A binder for this face of the lipoprotein LpqH, from an unclassified Mycobacterium, had to cover a β-sheet of mixed chemistry. Acidic target side chains (Asp54, Glu61, Asp64) lay near hydrophobic ones (Met35, Ile40) and basic ones (Arg33, Lys44), and burying a charge without a partner is costly. All structures and binding outcomes here came from computational prediction, and none was tested experimentally.

Target sequence: MKSTTTSTDASATHSDSLTLAGTAFPLHDVQCRDMGGAVIVTAKTQSGEGVTVDAAGGKLETLDFSAGGIAYFWEPTSTGGAPPPTLTRDGDNYTVTGKIKQLHDYTKLSDFTFRATCPR

Starting nanobody, numbered sequentially along the chain: QVQLQESGGGLVQAGGSLRLSCAASERLSDRYAMGWFRQGPGKEREFAAAIMWRAGRTYYADSVKGRFTISRDNDKNTVYLQMNSLKPDDTAVYYCAANEGRHNFFFNYDDPDIYWGQGTQVTVSS

Predicted structure:
Amino acid sequence: MKSTTTSTDASATHSDSLTLAGTAFPLHDVQCRDMGGAVIVTAKTQSGEGVTVDAAGGKLETLDFSAGGIAYFWEPTSTGGAPPPTLTRDGDNYTVTGKIKQLHDYTKLSDFTFRATCPR
Amino acid sequence: QVQLQESGGGLVQAGGSLRLSCAASERLSDRYAMGWFRQGPGKEREFAAAIMWRAGRTYYADSVKGRFTISRDNDKNTVYLQMNSLKPDDTAVYYCAANEGRHNFFFNYDDPDIYWGQGTQVTVSS
């Protein structure tokens, strides 16, 4: 009989995910860098698509998500009519929620939740 | 494959100015980030300046803020670094970098998906 490797799902310690329009994309390779006063959080989906959150001084500057073969983008001057997303930071944990437009179809807004923990 | 070619380096006296150019071999998508890194003698490569192609948002290392300006020309697939008030400590090989496509890794410059130019030497004499 094989030993069961049942353990608490490692992703349960995770919180690293992007949910778009009800579809969850687990994230990996989370990196956080300070570049001239901006904190840039990057991560990848399992297919290798890039996800970026750019915040400076506690304020969102850009969101750039590629997931499921679809590109989404937000910045203060390109919103698709959506209200500004909400950034919450608790230590190394970043949470961003809101609505984001598709890059190539400004009429489509999708609900999203981004969660990532910056590695120590 | 995107190839990057820097130009505009040279020898300049302290207090002088230079403008570097970096031309991409093909049209870049709006999702690219491009920038300049530099490596002084005996030092590690360090970030100098960056621009997000679509948003136009710029970033500068503290050591160059107020003296260097990054800009772009979409029609020429070219990014520029205007360097003013140059100091001997600015002496370095300056490398152009680009992060292709939806992998916006410019700010993670150790990522293998970043394209690098061959570098151009800037030497600032006392």

Each round was compared with the parent, the best design up to that point.

Round 1 combined M52R and R102V, and predicted binding was improved. In CDR2, Met52 had only grazed the target, whereas Arg52 hydrogen-bonded to target Thr62 and formed a salt bridge with Asp64. In CDR3, Val102 made no steady contact, where the arginine had brushed target Glu49 and Gly50. The pose shifted, bringing binder Arg54 to target Glu75. A new cation beside the acids plausibly helped, though neither mutation was tested alone. Both were kept.

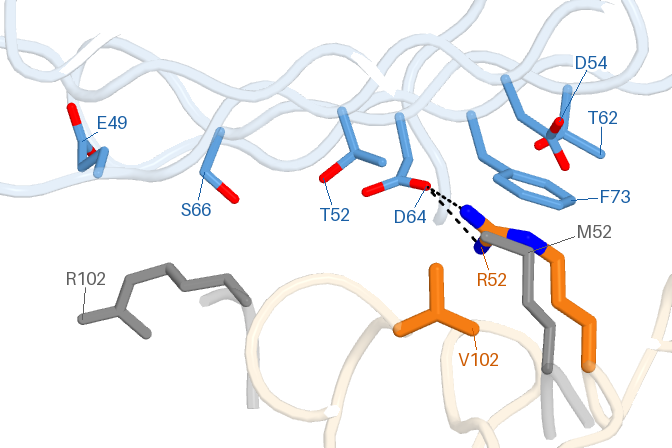
M52R and R102V near target Thr62, Asp64 and Glu49, with old side chains gray, new ones orange and target residues blue. In every panel, a dashed line is a polar contact in that particular model; the discussion ignores those that don't recur across predictions.

Round 2 tried E100T, which left predicted binding unchanged. Neither side chain at this CDR3 position touched the target steadily, and contacts gained elsewhere in the loop came with losses in CDR2. The parent stayed.

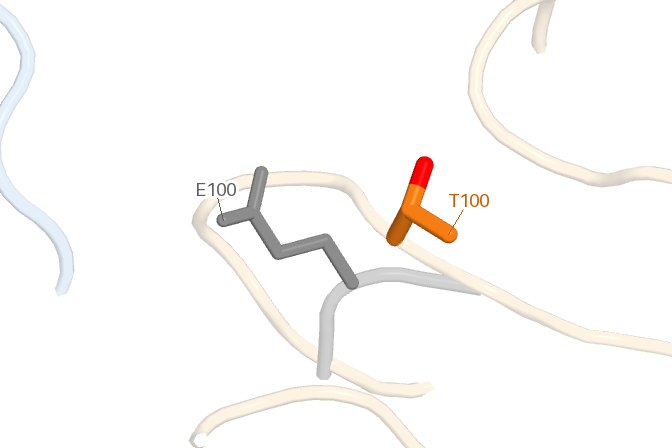
E100T, with the old binder laid onto the new pose and no target residue close enough to draw.

In round 3, N108D was predicted to be tolerated, without a gain. This CDR3 position had no steady partner before or after, and although CDR2 lost its bonds to target Glu75, the design fared about the same. It was not kept.

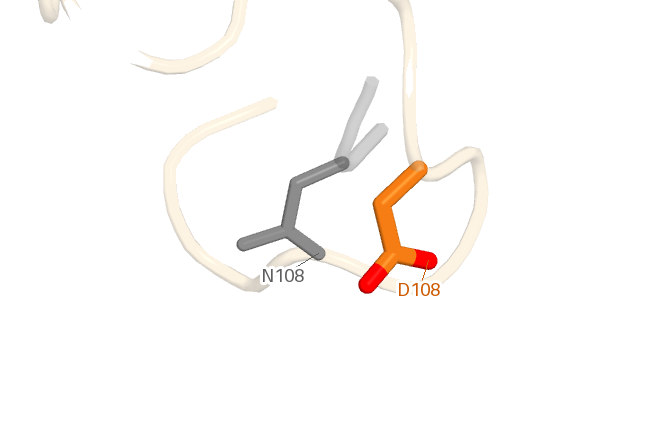
N108D, with no target residue close enough to draw.

Round 4 brought R54L, R57G and F107L together, and predicted affinity fell sharply. The variant could not be placed with confidence. In the parent, binder Arg54 and Arg57 had paired with target Glu75 and Asp54 respectively, while Phe107 lay across Gln31, Cys32, Arg33, Ile40 and Thr42. Removing two cations from an acidic surface was a likely cause, but the effects were not separated.

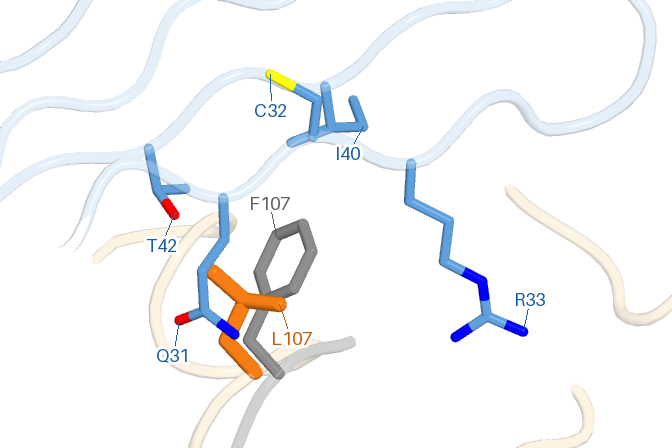
F107L, laid onto the earlier pose, beside target Gln31, Arg33, Ile40 and Thr42.

R57L alone, in round 5, reduced predicted binding and left the pose uncertain. Binder Arg57 had rested against target Asp54 and Glu61, forming a salt bridge with the former. Leucine offered bulk but no charge or hydrogen-bond donor for those carboxylates, which probably explained the loss.

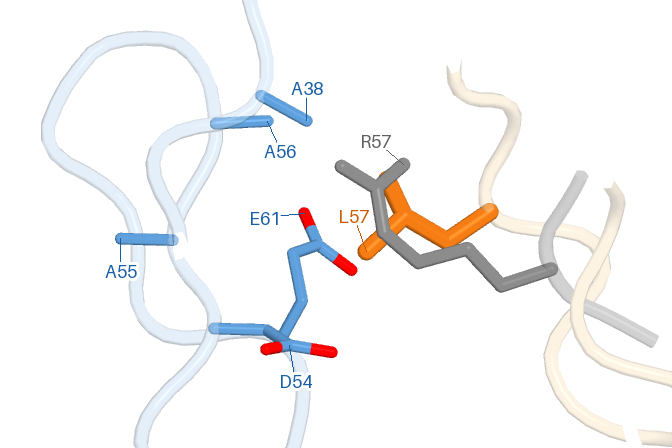
R57L near target Asp54 and Glu61.

Round 6 paired R52Q with R57K and was predicted to be severely damaging. No reliable pose emerged. Glutamine could not reproduce the salt bridge from binder Arg52 to target Asp64, and lysine kept the charge at 57 but lacked arginine's broad guanidinium group. Either could have been responsible.

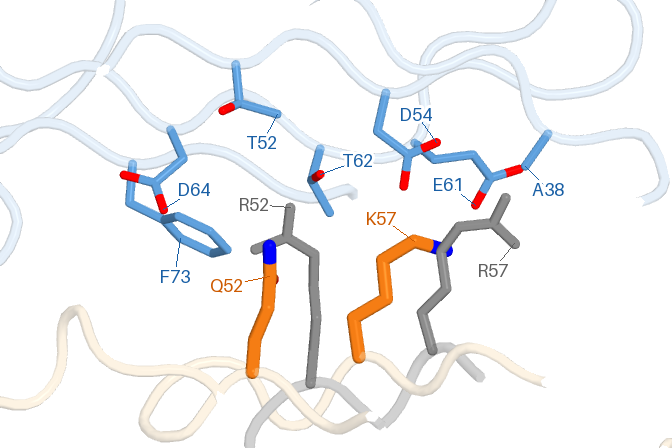
R52Q and R57K near target Asp54, Glu61, Thr62 and Asp64.

With R31I in round 7, predicted affinity rose. In CDR1, Arg31 had formed a salt bridge with target Asp64 and a hydrogen bond to Ser66, while Ile31 held no steady contact. The pose moved, settling binder Tyr32 onto target Thr52 and Asp64 and binder Val102 onto target Gly50. The gain seemed to come from this reseating, perhaps because Asp64 already had another arginine partner. R31I was carried forward.

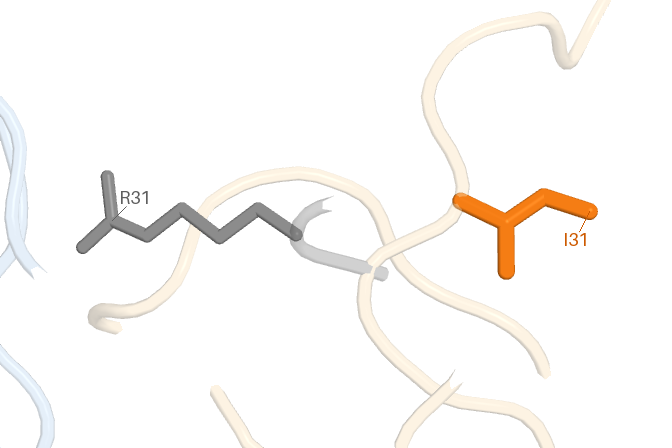
R31I, with the old binder laid onto the new pose and no target residue close enough to draw.

Round 8 made F107L and N108M, and predicted binding was reduced. Binder Leu107 retained only target Gln31 from the patch that phenylalanine had covered, and Met108 lost asparagine's light touch on that same residue. The thinner packing was a plausible cause, though it could not be assigned to one mutation.

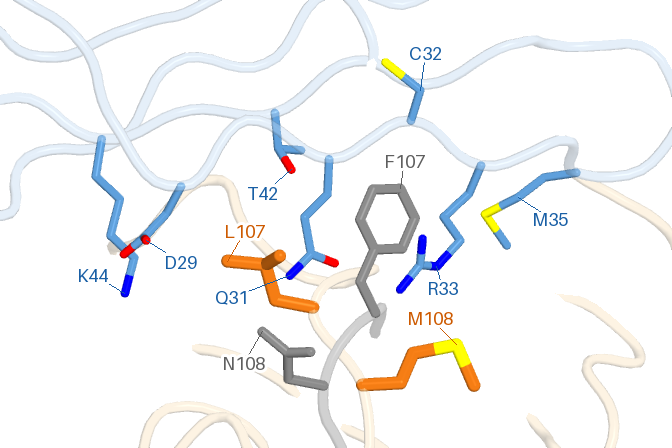
F107L and N108M near target Gln31, Arg33 and Thr42.

F105V with F107L, in round 9, also lowered predicted affinity. Binder Phe105 had covered target Met35 and Ile40, but the shorter valine sat against Thr42. Leu107 moved to target Met35 and made a backbone hydrogen bond to Arg33, while binder Val102 and His103 lost contacts. Shrinking both rings apparently unsettled CDR3.

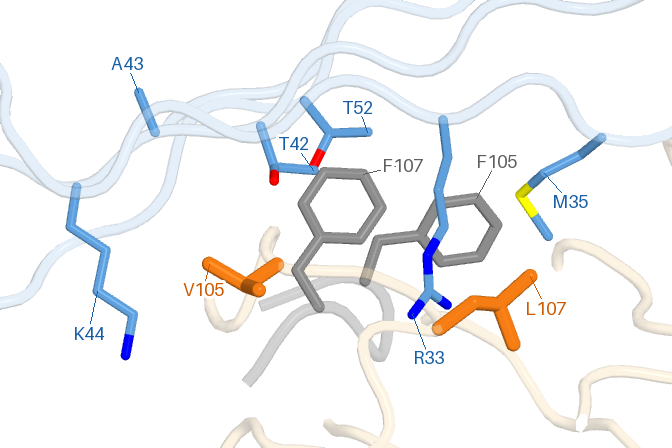
F105V and F107L near target Arg33, Met35 and Thr42, with the old binder laid onto the new pose.

Round 10 introduced Y32V, R57I and F105D, and predicted binding was greatly reduced. With no trustworthy pose, only the old contacts offered clues: binder Tyr32 on target Thr52 and Asp64, Arg57 on Asp54 and Glu61, and Phe105 on Met35 and Ile40. A hydrophobe facing acids and an acid facing hydrophobes both looked like poor matches.

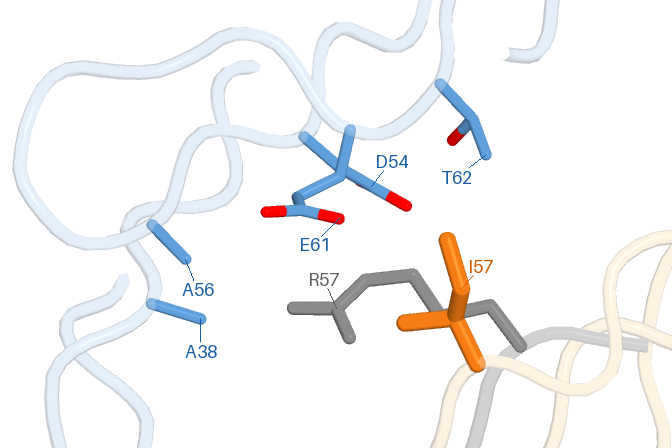
R57I near target Asp54 and Glu61.

In round 11, Y32P and F105Y caused a steep fall in predicted affinity. The model found no convincing placement. Proline removed the binder ring that had lain on target Thr52 and Asp64 and may have distorted CDR1, while tyrosine added a hydroxyl to the ring that had met Met35 and Ile40. Their shares of the loss were unknown.

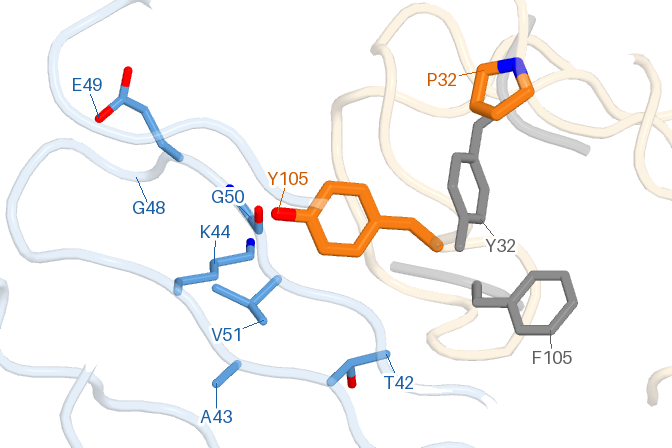
Y32P and F105Y, shown with target Thr42, Lys44 and Glu49.

Round 12 combined Y32P with N108A and was predicted to be damaging. Binder Pro32 only skimmed target Asp64, and Ala108 no longer reached Gln31. Binder Val102 and His103 also lost contacts with target Gly50, Thr52 and Lys44, suggesting that Tyr32 had helped seat CDR3, although N108A may have contributed.

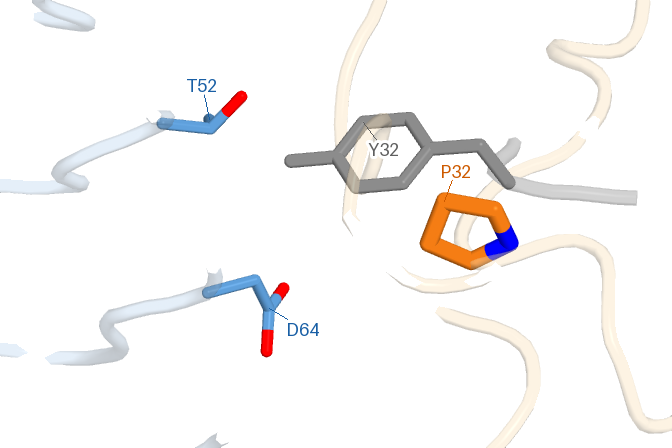
Y32P near target Thr52 and Asp64.

Round 13 tested F107G by itself, and predicted binding was reduced. The binder's ring had spanned target Gln31, Cys32, Arg33, Ile40 and Thr42, whereas glycine scarcely reached Arg33. This patch appeared to need a side chain to cover it.

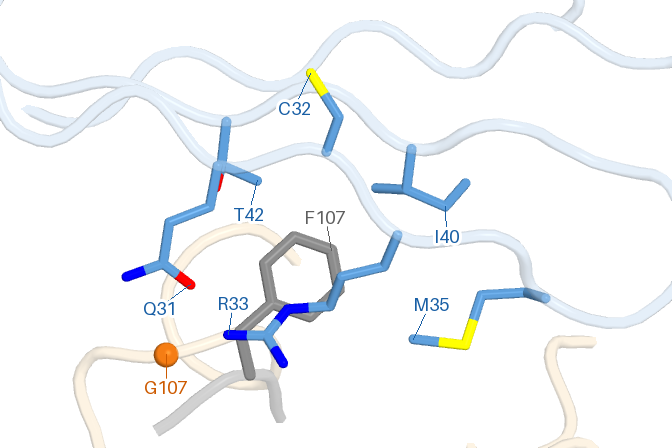
F107G beside target Gln31, Cys32, Arg33, Ile40 and Thr42.

Y59R, F105L and F106L made up round 14, in which predicted affinity dropped heavily. The pose became unreliable. In CDR2, Tyr59 had lain on target Met35, Ala38 and Ile40 and hydrogen-bonded to Asp54. Binder Phe105 had shared that hydrophobic patch, and the Phe106 backbone had bonded to target Arg33. Losing three aromatics at once probably stripped away too much packing.

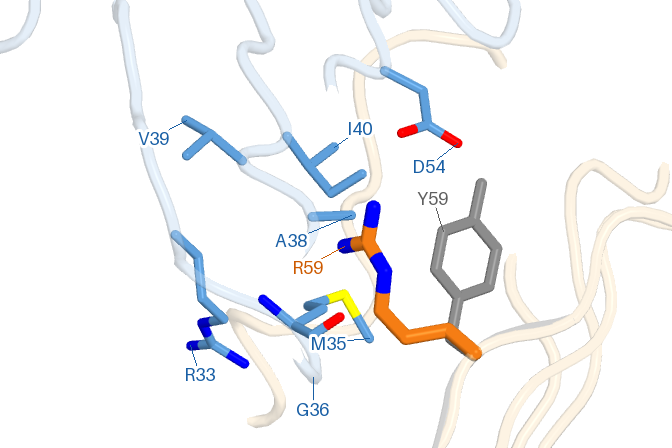
Y59R, laid onto the earlier pose, near target Met35, Ala38, Ile40 and Asp54.

Round 15 joined A55G, E100T and F107L, and predicted binding was improved. Binder Gly55 brushed target Glu75 as alanine had, and Thr100 stayed clear. This time Leu107 kept all of phenylalanine's partners and added a backbone hydrogen bond to target Arg33. Binder Arg52 regained packing on target Thr62, and the binder's His103 backbone bonded to target Thr42. Leucine could evidently fill the site in this setting, though no single mutation earned the credit. All three entered the parent.

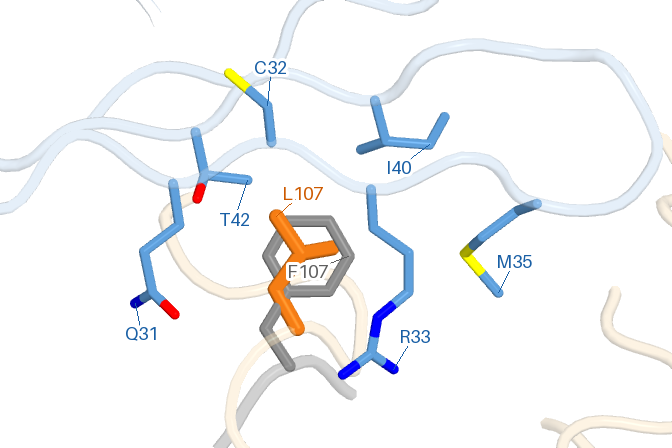
F107L beside target Gln31, Cys32, Arg33, Ile40 and Thr42.

In round 16, G55D and L107R lowered predicted affinity. Binder Asp55 came close to target Glu75, and binder Arg107 left most of leucine's patch for target Asp29 and Gln31, ending up near Lys44. Each mutation thus set like charges together, which probably outweighed a new hydrogen bond to the Asp29 backbone.

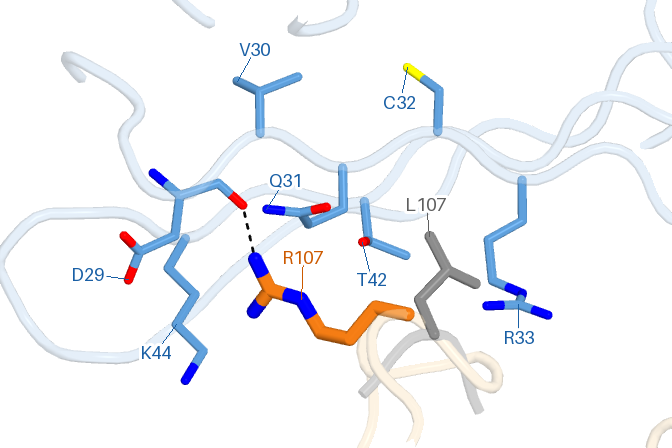
L107R near target Asp29, Gln31, Arg33 and Lys44.

Round 17 isolated Y59R, which was predicted to be highly damaging. No dependable pose was found. Binder Tyr59 had packed against target Ala38 and Asp54 and hydrogen-bonded to the latter. Arginine might have seemed suited to that acid, but the site apparently needed a flat, neutral ring with a polar tip.

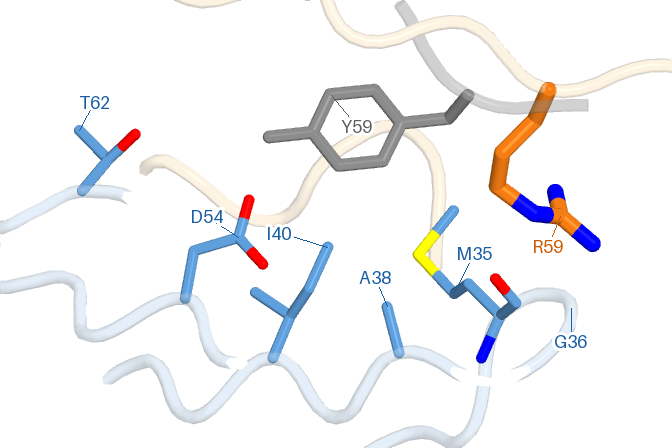
Y59R near target Ala38, Ile40 and Asp54.

With W53L and N108D in round 18, predicted affinity rose substantially. Neither tryptophan nor leucine at CDR2 position 53 touched the target steadily, and Asp108 grazed target Gln31 as asparagine had. Elsewhere, binder Arg52 and Arg57 gained salt bridges to target Glu75 and Glu61 respectively, and binder Val102 paired backbone to backbone with target Thr52, while Leu107 lost some packing. N108D had been neutral in an earlier parent, hinting that W53L let the loops settle, but direct contacts did not explain the gain. Both were kept.

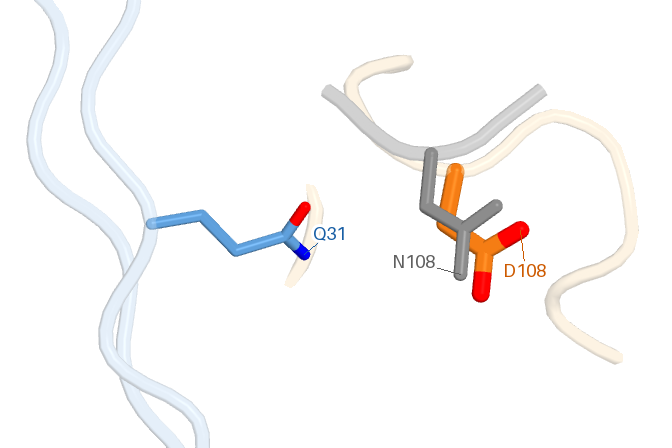
N108D beside target Gln31.

That design was the best overall, with a confidently modelled interface and much better predicted binding than the start.

Final sequence: QVQLQESGGGLVQAGGSLRLSCAASERLSDIYAMGWFRQGPGKEREFAAAIRLRGGRTYYADSVKGRFTISRDNDKNTVYLQMNSLKPDDTAVYYCAANTGVHNFFLDYDDPDIYWGQGTQVTVSS

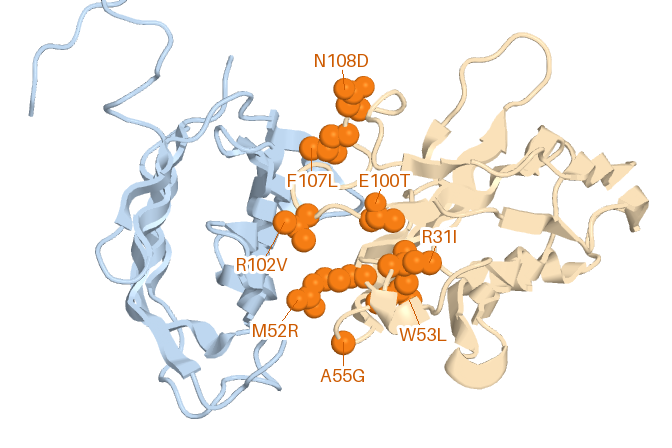
The final complex, with the target pale blue, the binder pale orange and side chains that differ from the start as orange spheres.

The predictions favored arginines at binder positions 52, 54 and 57, facing target Asp54, Glu61, Asp64 and Glu75, with the clearest evidence at 57. They favored tyrosine at binder 59, linking target Ala38 and Ile40 to Asp54, and, less directly, Tyr32 against target Asp64. In CDR3, the preferred arrangement placed Val102 along the target strand at Thr52, Phe105 over target Met35 and Ile40, and phenylalanine or, in the right setting, leucine at 107 by target Gln31, Arg33 and Thr42.

More arginine was not always favored, since the models preferred isoleucine at binder 31 and rejected arginine at 59. Other changes to avoid were a hydrophobe at binder 57, glycine at 107 and, judging from combined mutations, proline at 32 or like charges beside target Glu75 and Lys44.